The target is a DUF4440 domain-containing protein from Gammaproteobacteria, and the sequence here may be one domain of it. Its binding site is a face of beta strands and adjoining loops, where hydrophobic side chains lie among charged ones.

Target sequence: MSDLSDIKKTREHWYTAYFQGDTDVLQKIEASDFYVTSPKGKEDRVTRYDTIKQAMEKGKWFKTSITLEEDALEYLLNDRKAMVLGHGRTIENGAPLLEMAFEEKWVKSKSGWQVQALHLNKVS

The starting design, a 67-residue helical minibinder: MRNYKYSIILDAVYMIRDVRRRKGGLTRADVDAIFDELEEKYGPRLEADPELRERFDDLREQIKEVV

A model of the two together, with the target as the first chain:
Amino acid sequence: MSDLSDIKKTREHWYTAYFQGDTDVLQKIEASDFYVTSPKGKEDRVTRYDTIKQAMEKGKWFKTSITLEEDALEYLLNDRKAMVLGHGRTIENGAPLLEMAFEEKWVKSKSGWQVQALHLNKVS
Amino acid sequence: MRNYKYSIILDAVYMIRDVRRRKGGLTRADVDAIFDELEEKYGPRLEADPELRERFDDLREQIKEVV
């Protein structure tokens, strides 16, 4: 399986695990130094997993099917690193919920491709 | 309407796609040409916002690392 195919497949699992609140799966896909930036600031792995777990315990994590609609997506890679640049929106029950432009950094480890950083930029 | 980080990423994606379609690949020189054009388009805002300038320059260099 090519590096591009591996990243695409792993990205699909990554989004699925995130919307399911499955931090065990996220921990395998996200690099140990993974972080997210957004208009609210920077969030490391530990904080991210605590937030997801707390929301799951309160029944406030995503309860319905969420799909991701991407209208622009570019993969840029060499044999050890990749960037995914894109624009899209989450769709909940057939309605757009959140529109974003994003940057993902991926690194190839001994266990496969892992995401190292996610930068989220909201439309407004 | 004035999220310049959002707009710059979106423009970059379409410009990268266009170059790859036309040339069958993307070089570091292509990335520099793309970002020179983006710098011209967003120049006044980049001059006014040092944080945006830093993110803009970082994005250019990060993309060049993988091409």

The binder's first and third helices lie across the strands. Each trial mutates the template, meaning the best design so far. Nothing here is measured: all structures and binding effects are computational predictions.

Would Leu59Trp/Ile63Tyr be a gain or a loss for binding? A predicted loss. Both new rings on the third helix form hydrogen bonds with target Glu103, and Tyr63 keeps the contacts with target Leu76 and Leu85, but binder Gln62 leaves target Met83. Two bulky residues a turn apart may crowd the interface, though neither can be blamed alone.

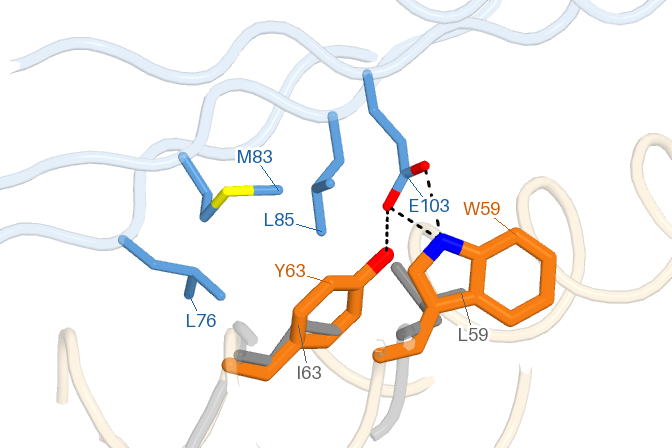
Leu59Trp/Ile63Tyr near target Leu76, Met83, Leu85 and Glu103, with old side chains gray, new ones orange and target residues blue. Each close-up shows one of several predicted models, with close polar atoms joined by dashes; the discussion ignores those that don't recur across predictions.

Is Tyr14Arg an upgrade over the template? No, it's computed to be a sideways move. Tyr14, on the first helix, rests against target Ala72, while arginine finds no lasting partner. That small contact seems dispensable.

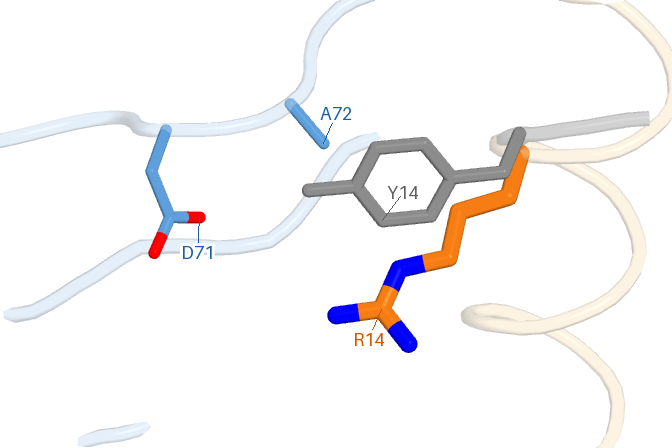
Tyr14Arg near target Asp71 and Ala72.

Does Tyr14Phe/Leu26Val improve, impair or maintain binding? The prediction is that it maintains it. Phenylalanine keeps the contact with target Ala72 without a hydroxyl, and loop residue 26 only grazes target Leu76 either way. Binder Val67 also meets Leu76, to no evident benefit.

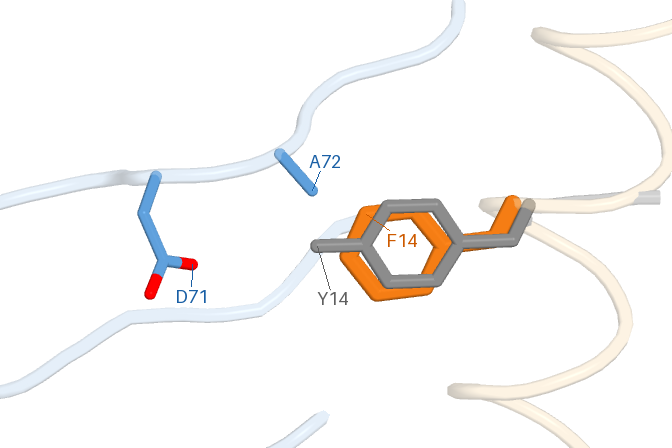
Tyr14Phe beside target Asp71 and Ala72.

Would Leu59Pro gain or lose ground? It is predicted to lose. Residue 59 trades target Glu103 for Met83, and its neighbors suffer: binder Gln62 leaves Met83, Ile63 leaves target Leu85, and Glu65 loses its backbone hydrogen bond to target Asn78. Proline lacks the amide hydrogen a helix relies on, so it probably distorts the third helix, at a cost that new contacts along the first don't repay.

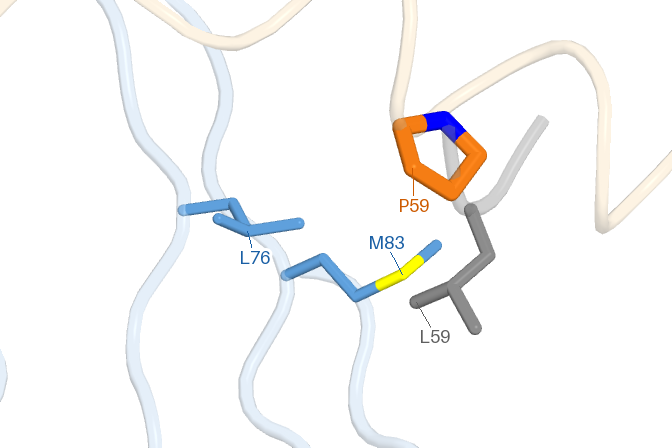
Leu59Pro near target Leu76 and Met83, with the old binder overlaid on the new pose.

Is Lys5Arg an upgrade? No, the modelled binding is about the same. Both long, positive side chains lie against target Asn121 from the start of the first helix, and arginine adds no new interaction.

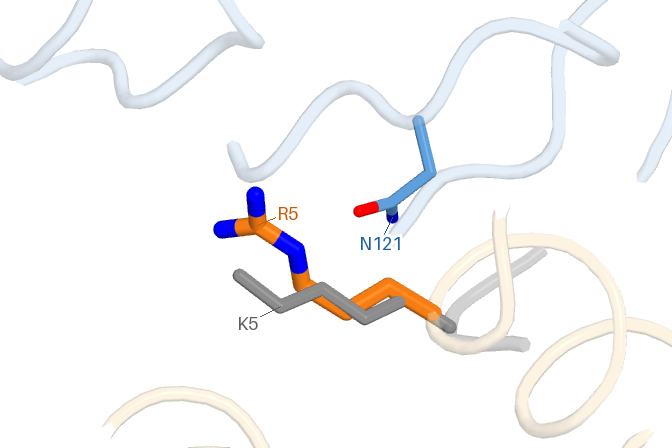
Lys5Arg beside target Asn121.

What does Gln62Tyr do to binding? It is predicted to improve it, and becomes the template. Glutamine touches only target Met83. Tyrosine lies against Lys81, Ala82, Met83 and Lys105, and hydrogen-bonds to the backbone of Ala82 and Trp106. Its ring likely suits the greasy methionine and lysine stems, while its hydroxyl can reach the backbone. Nearby, binder Asp58 gains a salt bridge with Lys105 and Leu59 reaches Met83, although Ile63 leaves target Leu85.

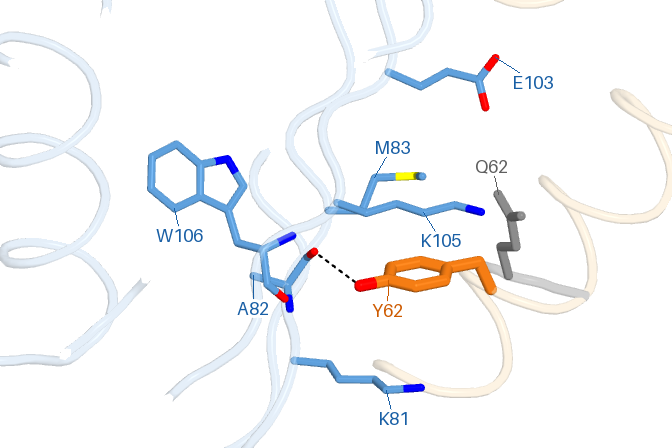
Gln62Tyr among target Lys81, Ala82, Met83, Glu103, Lys105 and Trp106.

Would Tyr6Trp/Glu65Arg be a gain or a loss? A loss, by prediction. On the first helix, Tyr6 hydrogen-bonds to target His87 and Glu99. Tryptophan keeps much of the packing but loses those bonds and the contact with target Met100. On the third helix, Arg65 replaces a salt bridge to target Lys81 with a pairing of like charges. Either change could explain the result.

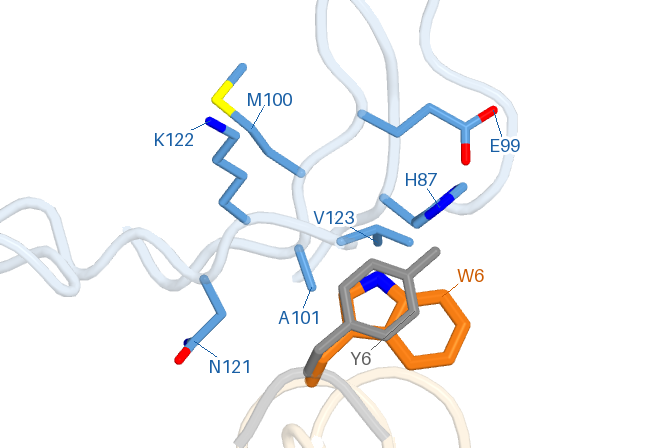
Tyr6Trp among target His87, Glu99, Met100, Ala101 and Asn121 to Val123.

Is Asp58Phe a step up from the template? No, it's a predicted step sideways. Asp58, on the third helix, forms a salt bridge with target Lys105 but also sits near the negative Glu103. Phenylalanine gives up both attraction and repulsion and leans on Lys105 instead, apparently an even trade.

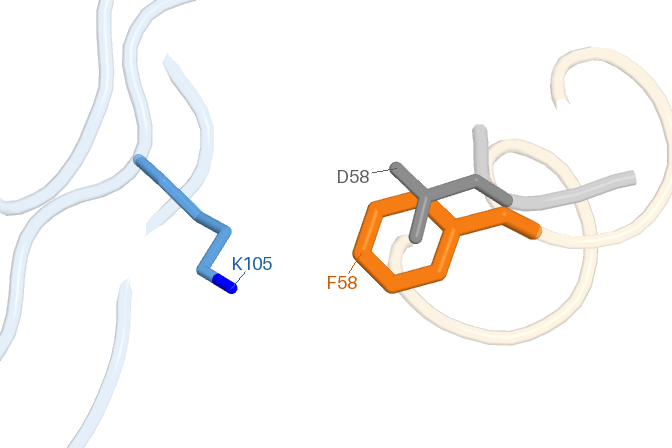
Asp58Phe beside target Lys105.

Does Arg55Ala/Leu59Phe improve, impair or maintain binding? In the model, it maintains it. Alanine gives up the third helix's salt bridge to target Glu103 and hydrogen bond to His119, but also removes a positive charge near target Lys105. Binder Asp58 loses its bridge to that lysine. Phe59 keeps target Met83 and Glu103 and adds Leu85. Better packing may offset the lost polar contacts, or those may simply matter little.

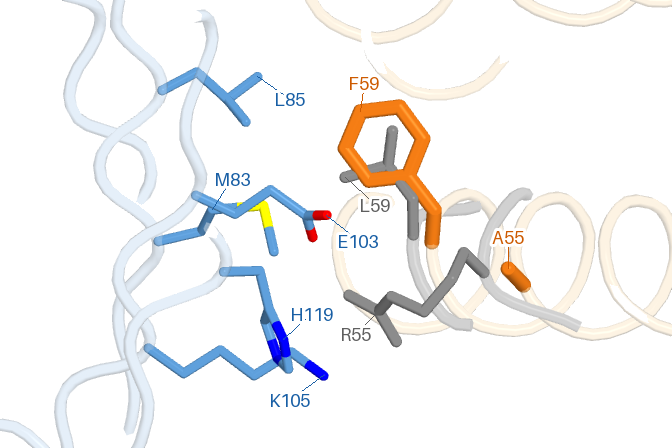
Arg55Ala/Leu59Phe near target Met83, Leu85, Glu103, Lys105 and His119.

Would Tyr4Phe be a gain or a loss? Neither is predicted. This first-helix position has no stable contact with the target, with or without the hydroxyl. Binder Val13 and Arg17 pick up contacts with target Glu74 and Asp71 respectively, without changing the outcome.

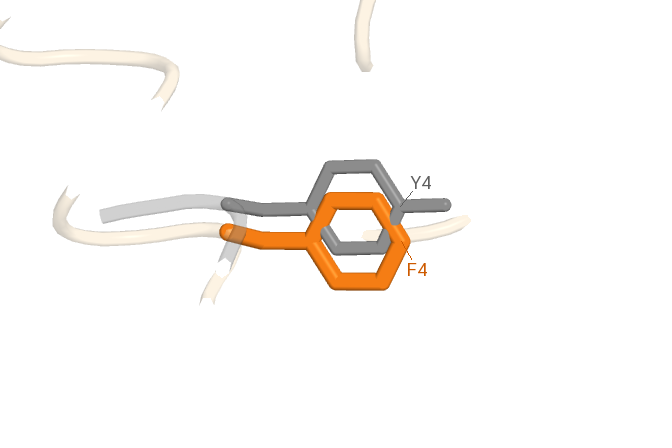
Tyr4Phe, with no target residue close enough to draw.

Is Ile9Val/Val13Thr an upgrade? Yes, it's a predicted upgrade, and the pair joins Tyr62 in the template. Both residues face the strands from the first helix. Val9 keeps target Ala101 and Glu103, drops Leu85 and picks up Phe102. Thr13 keeps Leu85 and drops Ala72. A shorter residue at 9 might let the helix settle more comfortably, but the contacts offer no clear explanation, and the credit belongs to the pair.

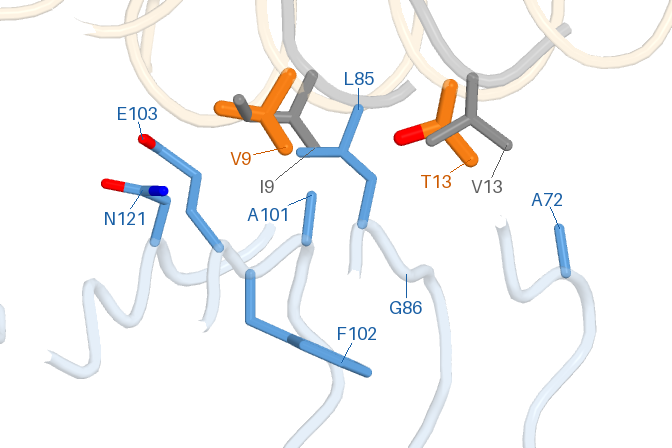
Ile9Val/Val13Thr facing target Ala72, Leu85, Gly86, Ala101, Phe102, Glu103 and Asn121.

How does binding fare with Arg20Ile/Tyr62Trp? It is expected to hold about steady. Arg20, on the first helix, forms a salt bridge with target Glu74, hydrogen-bonds to the backbone of Tyr75 and touches Leu76. Isoleucine merely brushes this patch. Trp62 still covers target Lys81, Met83 and Lys105 and bonds to the Ala82 backbone, though not to Trp106. The contacts don't explain why these losses cost so little, and the template stays as it is.

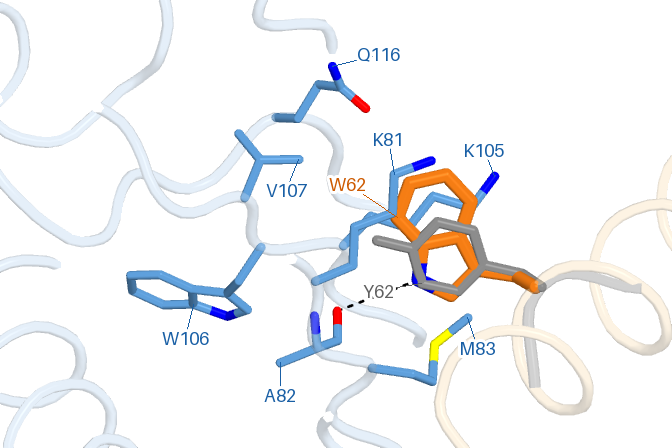
Tyr62Trp near target Lys81, Ala82, Met83, Lys105 and Trp106.

Would Tyr6Leu/Leu59Glu be a gain or a loss? A computed loss. Leu6 keeps target Ala101, Asn121 and Val123, but loses Met100, Lys122 and His87, hydrogen bond included. Glu59 leaves target Met83 and puts a negative charge beside Glu103. Both changes look unfavorable, and their effects can't be separated.

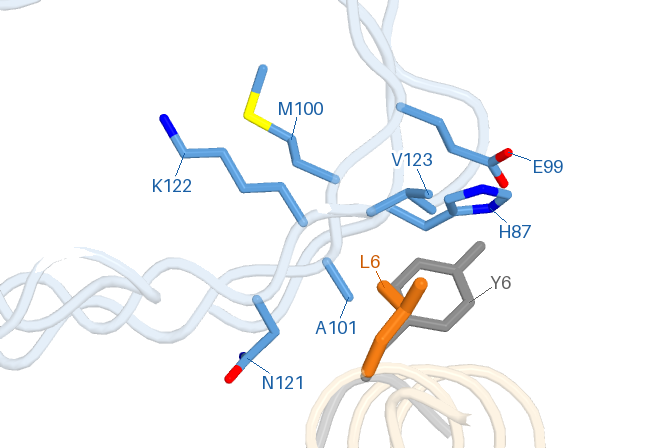
Tyr6Leu among target His87, Glu99, Met100, Ala101 and Asn121 to Val123.

Is Arg20Lys an upgrade over the template? No, the two are predicted to be about level. Lysine preserves the salt bridge to target Glu74 and the hydrogen bond to the Tyr75 backbone, losing only the contact with Leu76. Together with the isoleucine variant, this suggests a tolerant position.

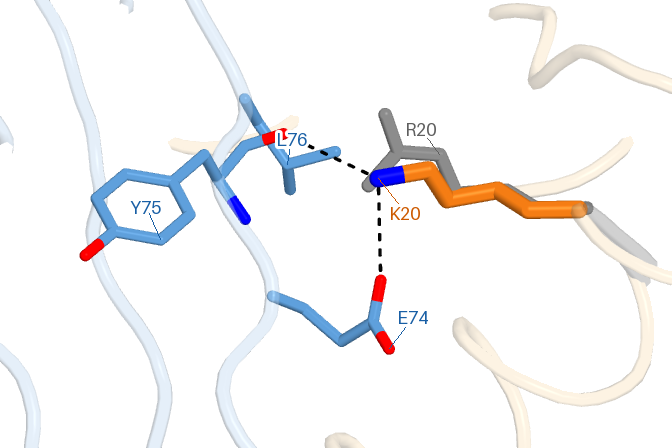
Arg20Lys beside target Glu74, Tyr75 and Leu76.

Does Val9Tyr/Arg55Glu improve, impair or maintain binding? It is predicted to impair it severely. Tyr9 hydrogen-bonds to target Glu103 and reaches Asn121 but leaves Ala101, while binder Tyr6 stops packing against target His87. Glu55 loses Glu103 and His119, and binder Asp58 loses target Lys105. The Ala55 variant shed those same third-helix contacts without a net penalty, so suspicion falls on bulk at 9 or the reversed charge at 55, though neither is tested alone.

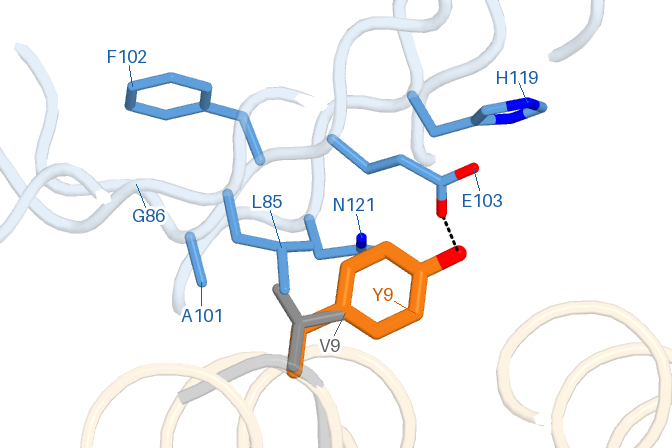
Val9Tyr near target Leu85, Gly86, Ala101, Phe102, Glu103, His119 and Asn121.

Would Arg45Gln be a gain or a loss? Neither, according to the prediction. Position 45 is on the second helix, where neither side chain holds a contact with the target.

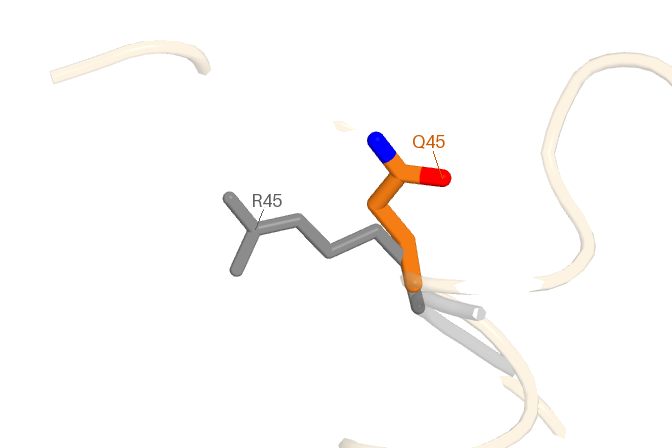
Arg45Gln, with no target residue within drawing range.

The best design overall carries Ile9Val/Val13Thr/Gln62Tyr. It is predicted to bind better than the starting design, and its interface is modelled with confidence.

Final sequence: MRNYKYSIVLDATYMIRDVRRRKGGLTRADVDAIFDELEEKYGPRLEADPELRERFDDLREYIKEVV

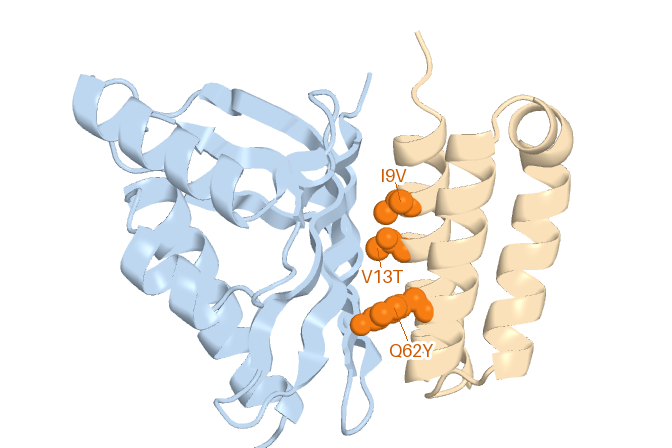
The whole final complex, with the target pale blue, the binder pale orange and the side chains that differ from the start as orange spheres.

So what does this target want? On the first helix, the predictions favor compact residues at 9 and 13, valine and threonine together, over target Leu85 and Ala101 to Glu103. They also favor keeping Tyr6, which packs broadly and hydrogen-bonds to target His87, although its replacements are only tested alongside other mutations.

On the third helix, they favor an aromatic residue at 62, with tyrosine the best supported, lying across target Lys81, Met83 and Lys105 and bonding to the backbone. Position 59 appears to suit a moderately sized hydrophobic residue, leucine or perhaps phenylalanine, against target Met83. Binder Ile63 and Val66 cover target Leu76, and Glu65 complements target Arg80 and Lys81. Positions 4, 5, 14, 20, 26, 45 and 58 tolerate the substitutions tried.

The predictions argue against proline at 59. Less certainly, because these come from paired mutations, they discourage a large ring at 9, large rings at both 59 and 63, new acids at 55 or 59 near target Glu103, and a positive charge at 65 beside target Lys81.